The target is a DUF1659 domain-containing protein from Selenomonas ruminantium AB3002, and the sequence used here may represent one domain of it. Its binding site spans a largely nonpolar helical face, a neighbouring strand and the adjoining loops. The binder is a nanobody (VHH) of 126 residues.

Target sequence: MAAVANGSTTELKLMVENGIGKSGQPLYATRSISGISPALTDDDAYDIGKDLASLQSHTLGSVKRINAYTLIEA

Starting nanobody: QVQLVESGGGLVQAGGSLRLSCAASGNIYSILGVGWYRQTPGSQRELVATILYEDGKYAGNTNYVDSVKGRFTISGDNAKNTVYLQMSSLKPEDTAVYYCNLRGFSGSSGSYYNYWGQGTQVTVSS

Numbering is sequential along each chain and follows no antibody scheme. On the target, the helical face carries Ile48, Asp51, Leu52, Leu55 and Gln56, while the strand bearing Arg31, Ser32 and Ile33 leads into a loop that includes Ser34, Gly35, Ile36, Ser37 and Leu40. All structures and effects on binding are computed, and none has been tested by experiment.

The first variant is p.Ser30Tyr + p.Arg103Tyr. Ser30 in CDR1 has no stable partner, while Arg103 in CDR3 lies against target Leu55 and forms a salt bridge with target Asp51. If these edits are made, the binder is predicted to bind about equally well, so the starting design stays. Tyr103 rests on the same residues without the salt bridge, and Tyr30 reaches target Ile33 and the Ser34 backbone. Gains and losses may cancel.

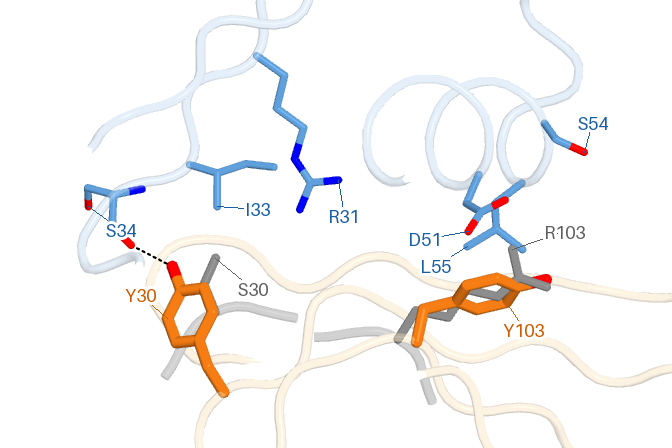
The p.Ser30Tyr + p.Arg103Tyr edits near target Ile33, Ser34, Asp51 and Leu55, with old side chains gray, new ones orange and target residues blue. In every panel, a dashed line is a polar contact in that particular model; the discussion ignores those that don't recur across predictions.

In p.Gly33Glu, the edited residue is a CDR1 glycine that grazes target Leu55. Once the glutamate is in the sequence, affinity is expected to be lower, and the edit is dropped. No reliable pose emerges, but a carboxylate would plausibly be costly to bury beside target Leu55 and the acidic Asp51.

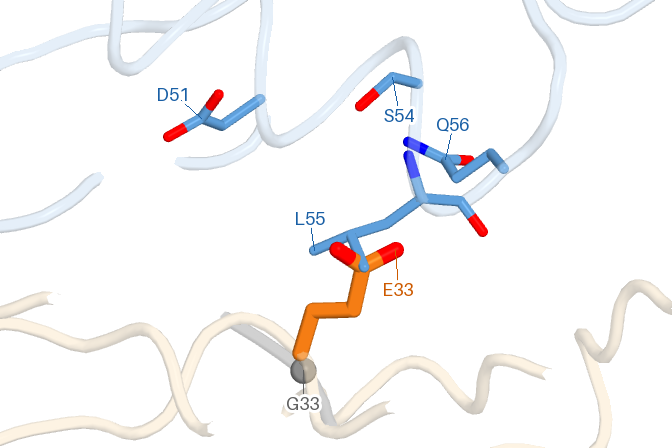
The p.Gly33Glu variant superposed on the earlier pose, with target Asp51, Ser54, Leu55 and Gln56.

The pair p.Tyr53Arg + p.Tyr113Glu replaces a CDR2 tyrosine whose backbone hydrogen-bonds to target Arg31 and a CDR3 tyrosine with no lasting contact. After these edits, the binder shows a large predicted gain in affinity and becomes the running best. Arg53 only brushes target Ser32 and Ile33, and Glu113 finds no steady partner, so their own contacts do not explain the gain. It may arise indirectly, since binder Ser30 now hydrogen-bonds to the backbone of target Gly35 and binder Leu32 meets target Ile36. Neither edit can be credited alone.

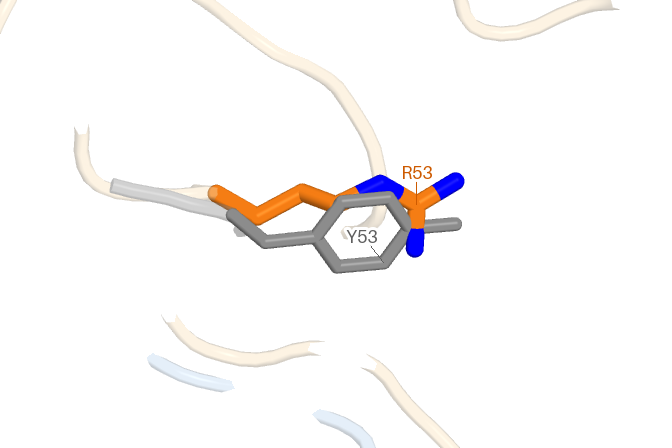
The p.Tyr53Arg edit, with the earlier binder superposed on the variant's pose and no target residue near enough to draw.

The variant p.Ser30Asn + p.Tyr112Ile alters that Gly35-bound serine together with CDR3 Tyr112, which lies against target Ile48 and Asp51 and hydrogen-bonds to the latter. After these edits, modelled affinity is far lower, and neither is kept. Asn30 bonds to the backbone of target Ser34 instead, whereas Ile112 has no stable contact. A short aliphatic side chain probably cannot supply the tyrosine's reach or its hydrogen bond, although both edits may contribute.

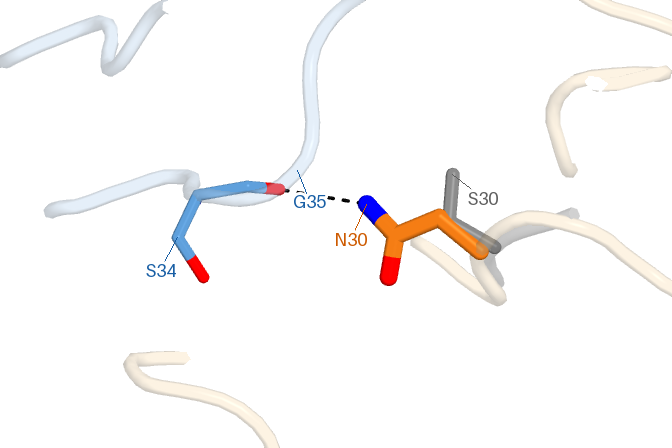
The p.Ser30Asn edit beside target Ser34 and Gly35.

With p.Leu32Arg, the change falls on a CDR1 leucine nestled among target Ile33, Ile36 and Leu52. This variant's engagement with the target is predicted to fade sharply, and the leucine stays. The complex cannot be placed with confidence, but a long, charged side chain seems poorly suited to this nonpolar cluster.

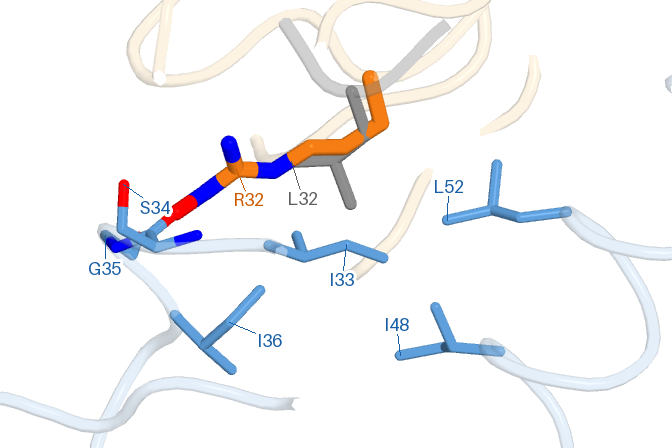
The p.Leu32Arg edit among target Ile33, Ile36, Ile48 and Leu52.

In p.Leu52Val + p.Arg103Asn, the original CDR2 leucine touches target Arg31, Leu52 and Gln56, and the arginine pairs with target Asp51. Following these edits, the complex shows severely impaired binding in the model, and the variant is set aside. Val52 contacts target Leu55 and Gln56, Asn103 scarcely reaches target Asp51 and Leu55, and binder Leu32 loses target Ile33 and Ile36. Shortening both side chains appears to loosen packing beyond the edited positions.

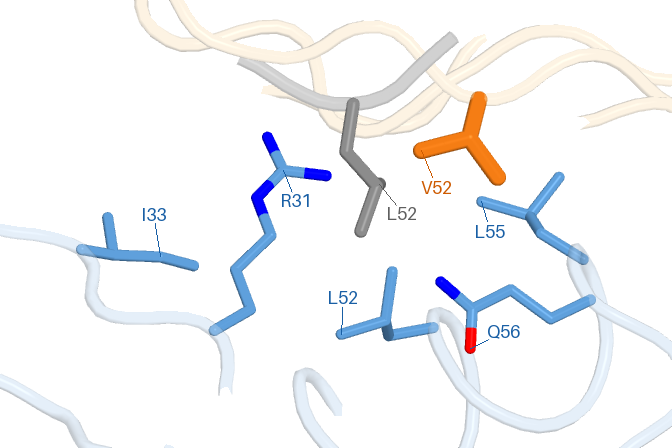
The p.Leu52Val edit with target Arg31, Leu52, Leu55 and Gln56.

The edit p.Ser30Ala removes the hydroxyl from the serine that bonds to target Gly35. If it is made, the binder is expected to bind worse, so serine is retained. Ala30 still rests on the glycine but makes no hydrogen bond, which suggests that proximity alone is not enough at this exposed backbone.

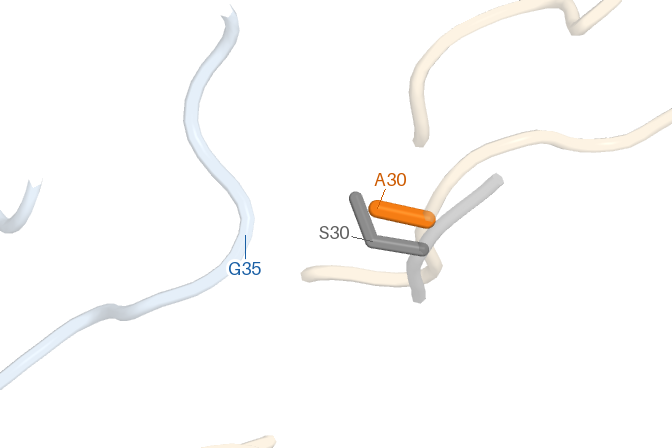
The p.Ser30Ala edit beside target Gly35.

The edit p.Gly33Ala adds a methyl group to the glycine that skims target Leu55. Once it is in the sequence, predicted affinity is higher, and this variant becomes the running best. Ala33 lightly touches both Leu52 and Leu55 of the target. A small nonpolar group probably begins to fill a gap there without the burial cost of glutamate.

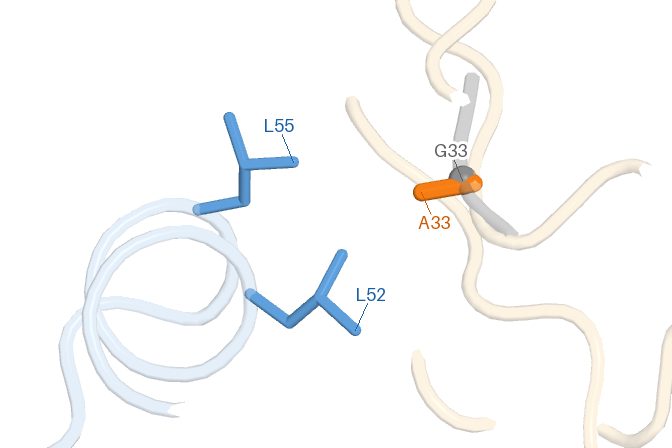
The p.Gly33Ala edit facing target Leu52 and Leu55.

Two CDR2 residues change in p.Thr50Ser + p.Glu54Trp. Thr50 hydrogen-bonds to target Gln56 and the Leu55 backbone, while Glu54 lies along target Arg31 and bonds to the Ser32 backbone. After these edits, the binder shows a large computed loss in affinity relative to the running best, which stands. Ser50 preserves the threonine's contacts. Trp54 leans on target Ser32 and Ile33 without the hydrogen bond, and binder Gly56 and Asn61 lose their bonds to target Ser34 and Arg31, respectively. The bulky indole may disturb this polar network, though its effect is not isolated.

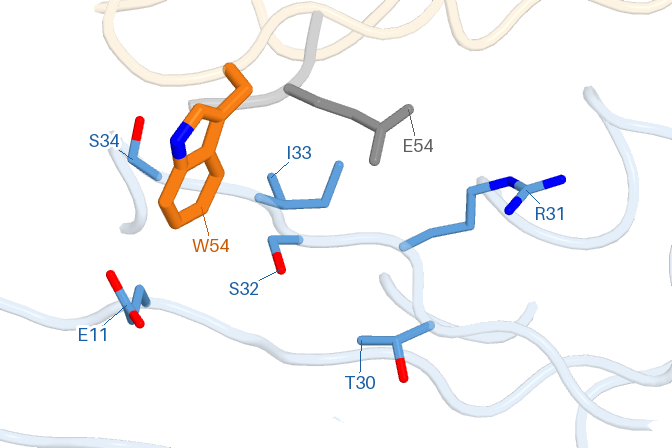
The p.Glu54Trp edit alongside target Arg31, Ser32, Ile33 and Ser34.

In p.Ser30Val, a branched side chain replaces the serine bonded to target Gly35. After this edit, predicted affinity is lower, and the variant is discarded. Like alanine, valine touches the glycine without bonding to it, again pointing to a role for the hydroxyl. The bond from binder Gly56 to target Ser34 also disappears.

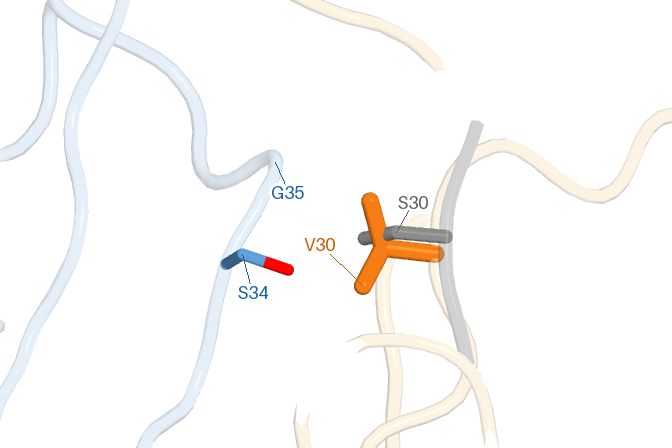
The p.Ser30Val edit near target Ser34 and Gly35.

The variant p.Arg53Asn + p.Phe105Tyr changes the arginine that brushes the target strand and a CDR3 phenylalanine seated among target Ile36, Ser37, Leu40 and Ile48. Its engagement with the target is expected to fade, and it is not carried forward. Asn53 has no persistent contact, and Tyr105 keeps only target Ile36 and Ser37. The added hydroxyl may fit poorly near the nonpolar Leu40 and Ile48, but losing the arginine could also matter.

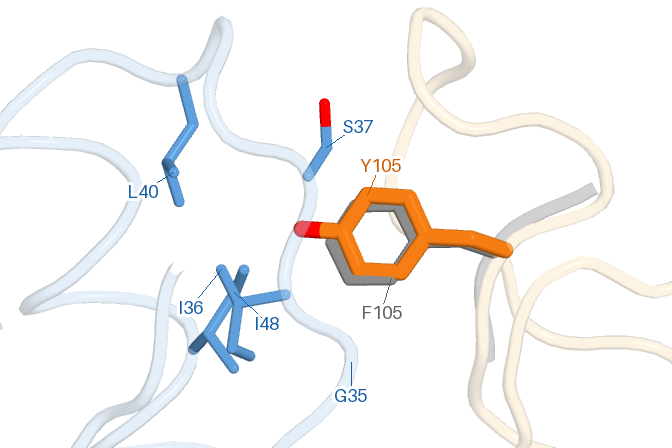
The p.Phe105Tyr edit with target Ile36, Ser37, Leu40 and Ile48.

In p.Ser30Phe + p.Phe105Leu, the same phenylalanine changes along with the serine at target Gly35. Following these edits, the complex shows essentially unchanged predicted binding, and the running best is kept. The pose shifts, however. Leu105 retains only target Ile36, while Phe30 settles against target Ile33 and Ile48. New nonpolar contacts from CDR1 may offset those that CDR3 gives up.

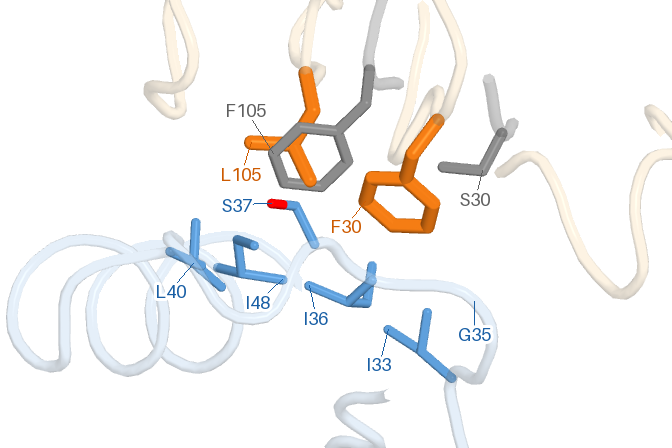
The p.Ser30Phe + p.Phe105Leu edits with target Ile33, Gly35, Ile36, Leu40 and Ile48.

The single edit p.Arg53Ile replaces the arginine in glancing contact with target Ser32 and Ile33. If it is made, the binder is predicted to bind worse, so arginine remains. Ile53 just grazes target Ile33, a difference too small to explain the result. Arginine may act through its charge or through the shape of CDR2.

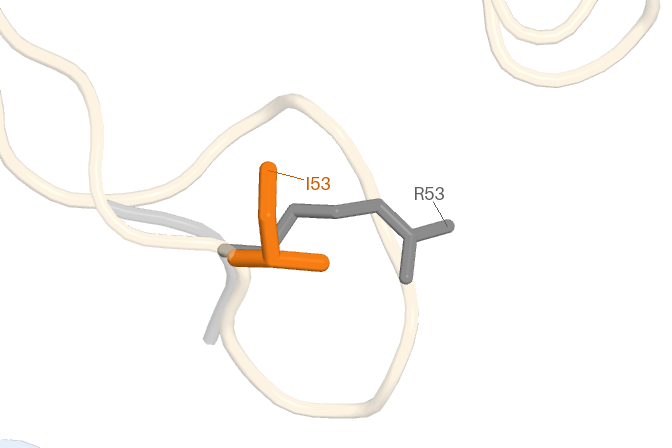
The p.Arg53Ile edit, with no target residue close enough to be shown.

The edit p.Asp55Arg reverses the charge of a CDR2 residue that sits near target Glu11 and shares a backbone hydrogen bond with target Ser32. Once it is in the sequence, computed affinity is about the same, and aspartate stays. Arg55 keeps the bond and rests on that serine, but approaches target Lys13, apparently exchanging one repulsion for another.

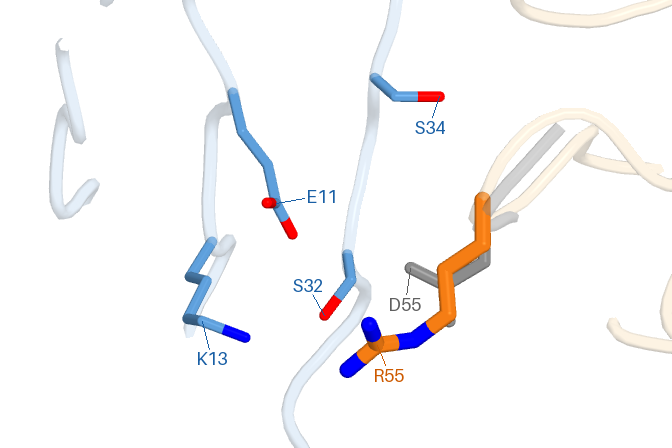
The p.Asp55Arg edit near target Glu11, Lys13 and Ser32.

In p.Tyr29Arg, the original CDR1 tyrosine lies against target Gly35. After the edit, the binder shows approximate parity in predicted affinity with the running best, which is retained. Arg29 contacts target Ser37 instead, and the two loop contacts seem to be of similar value.

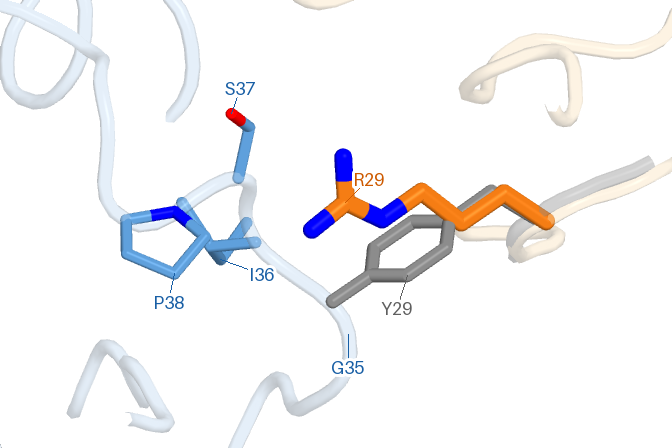
The p.Tyr29Arg edit beside target Gly35, Ile36, Ser37 and Pro38.

The edit p.Ala33Ile enlarges the alanine in light contact with target Leu52 and Leu55. After it, modelled affinity is higher, making this variant the running best. Binder Ile33 now packs against both leucines, and binder Leu52 gains a contact with target Ile33. The progression from glycine through alanine to isoleucine, set against the result for glutamate, suggests a space best filled by nonpolar bulk.

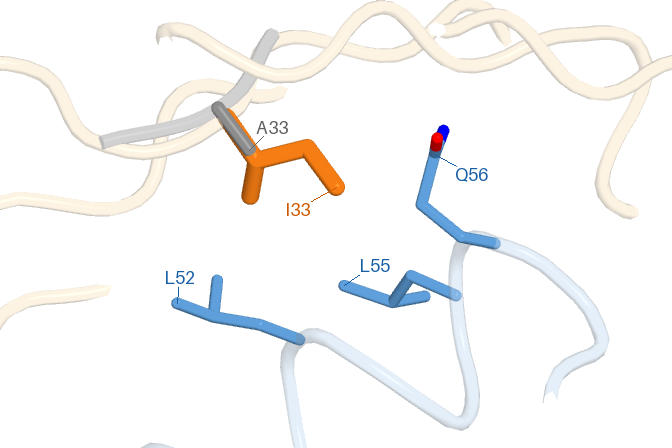
The p.Ala33Ile edit facing target Leu52, Leu55 and Gln56.

With p.Tyr112Met, the tyrosine that covers target Ile48 and hydrogen-bonds to target Asp51 is changed on its own. The variant's engagement is predicted to fade markedly, and tyrosine is kept. No dependable pose is available, but methionine, like isoleucine earlier, lacks both the ring and the hydroxyl, so hydrophobicity alone appears insufficient here.

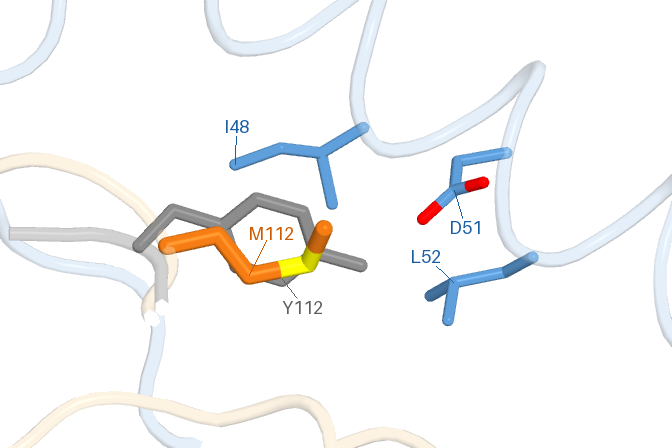
The p.Tyr112Met variant superposed on the earlier pose, with target Ile48, Asp51 and Leu52.

The edit p.Phe105Ile replaces the ring that spans target Ile36, Ser37, Leu40 and Ile48. Following it, the complex shows greatly impaired predicted binding, and the edit is not adopted. Ile105 reaches only target Leu40, and binder Leu32 slips from target Ile33 and Leu52 toward Ile48. The shorter, branched side chain probably cannot bridge loop and helix as the ring does.

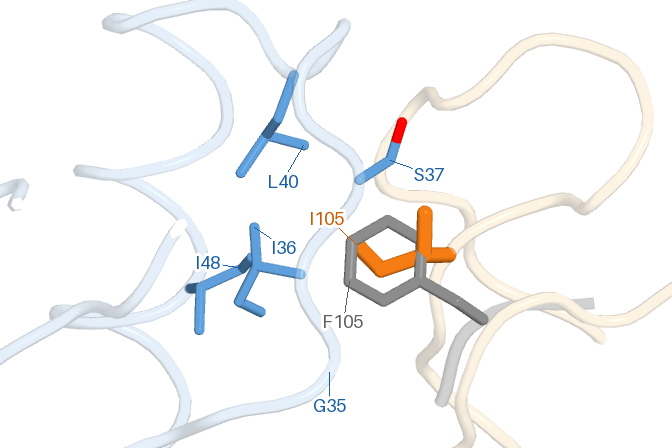
The p.Phe105Ile edit among target Ile36, Ser37, Leu40 and Ile48.

The best design overall carries p.Gly33Ile + p.Tyr53Arg + p.Tyr113Glu. It is predicted to bind far better than the starting nanobody, and its interface is modelled with confidence.

Final nanobody: QVQLVESGGGLVQAGGSLRLSCAASGNIYSILIVGWYRQTPGSQRELVATILREDGKYAGNTNYVDSVKGRFTISGDNAKNTVYLQMSSLKPEDTAVYYCNLRGFSGSSGSYENYWGQGTQVTVSS

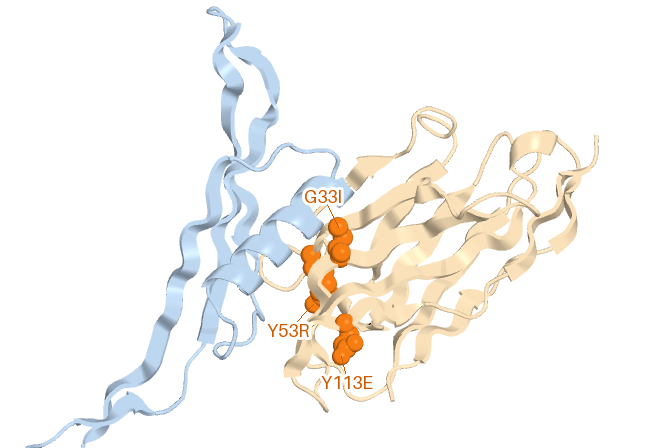
The final complex, with the target pale blue, the binder pale orange and side chains that differ from the start as orange spheres.

The predictions favor a binder that covers the target's nonpolar surface with well-fitted hydrophobic side chains. In the binder, Leu32 sits among target Ile33, Ile36 and Leu52, Ile33 meets target Leu52 and Leu55, Leu52 bridges strand and helix, and Phe105 bridges loop and helix. Around this core, the favored design places the binder's Ser30 hydroxyl at the target Gly35 backbone, and its Tyr112 and Arg103 at target Asp51. Binder Glu54, Asp55 and Gly56 hydrogen-bond along target Ser32 and Ser34, while binder Thr50 and Asn63 hold the backbone of target Leu55. Arginine is preferred at binder position 53 for reasons the contacts leave unclear, and the contribution of Glu113 is unresolved.

Binder positions 29 and 55 tolerate arginine, whereas replacing Arg103 or Phe105 is neutral only in variants that also put an aromatic residue at position 30. The predictions disfavor charged side chains in the core at binder positions 32 and 33, small nonpolar replacements for Ser30, and, without compensating contacts elsewhere, aliphatic replacements for the rings of Phe105 and Tyr112.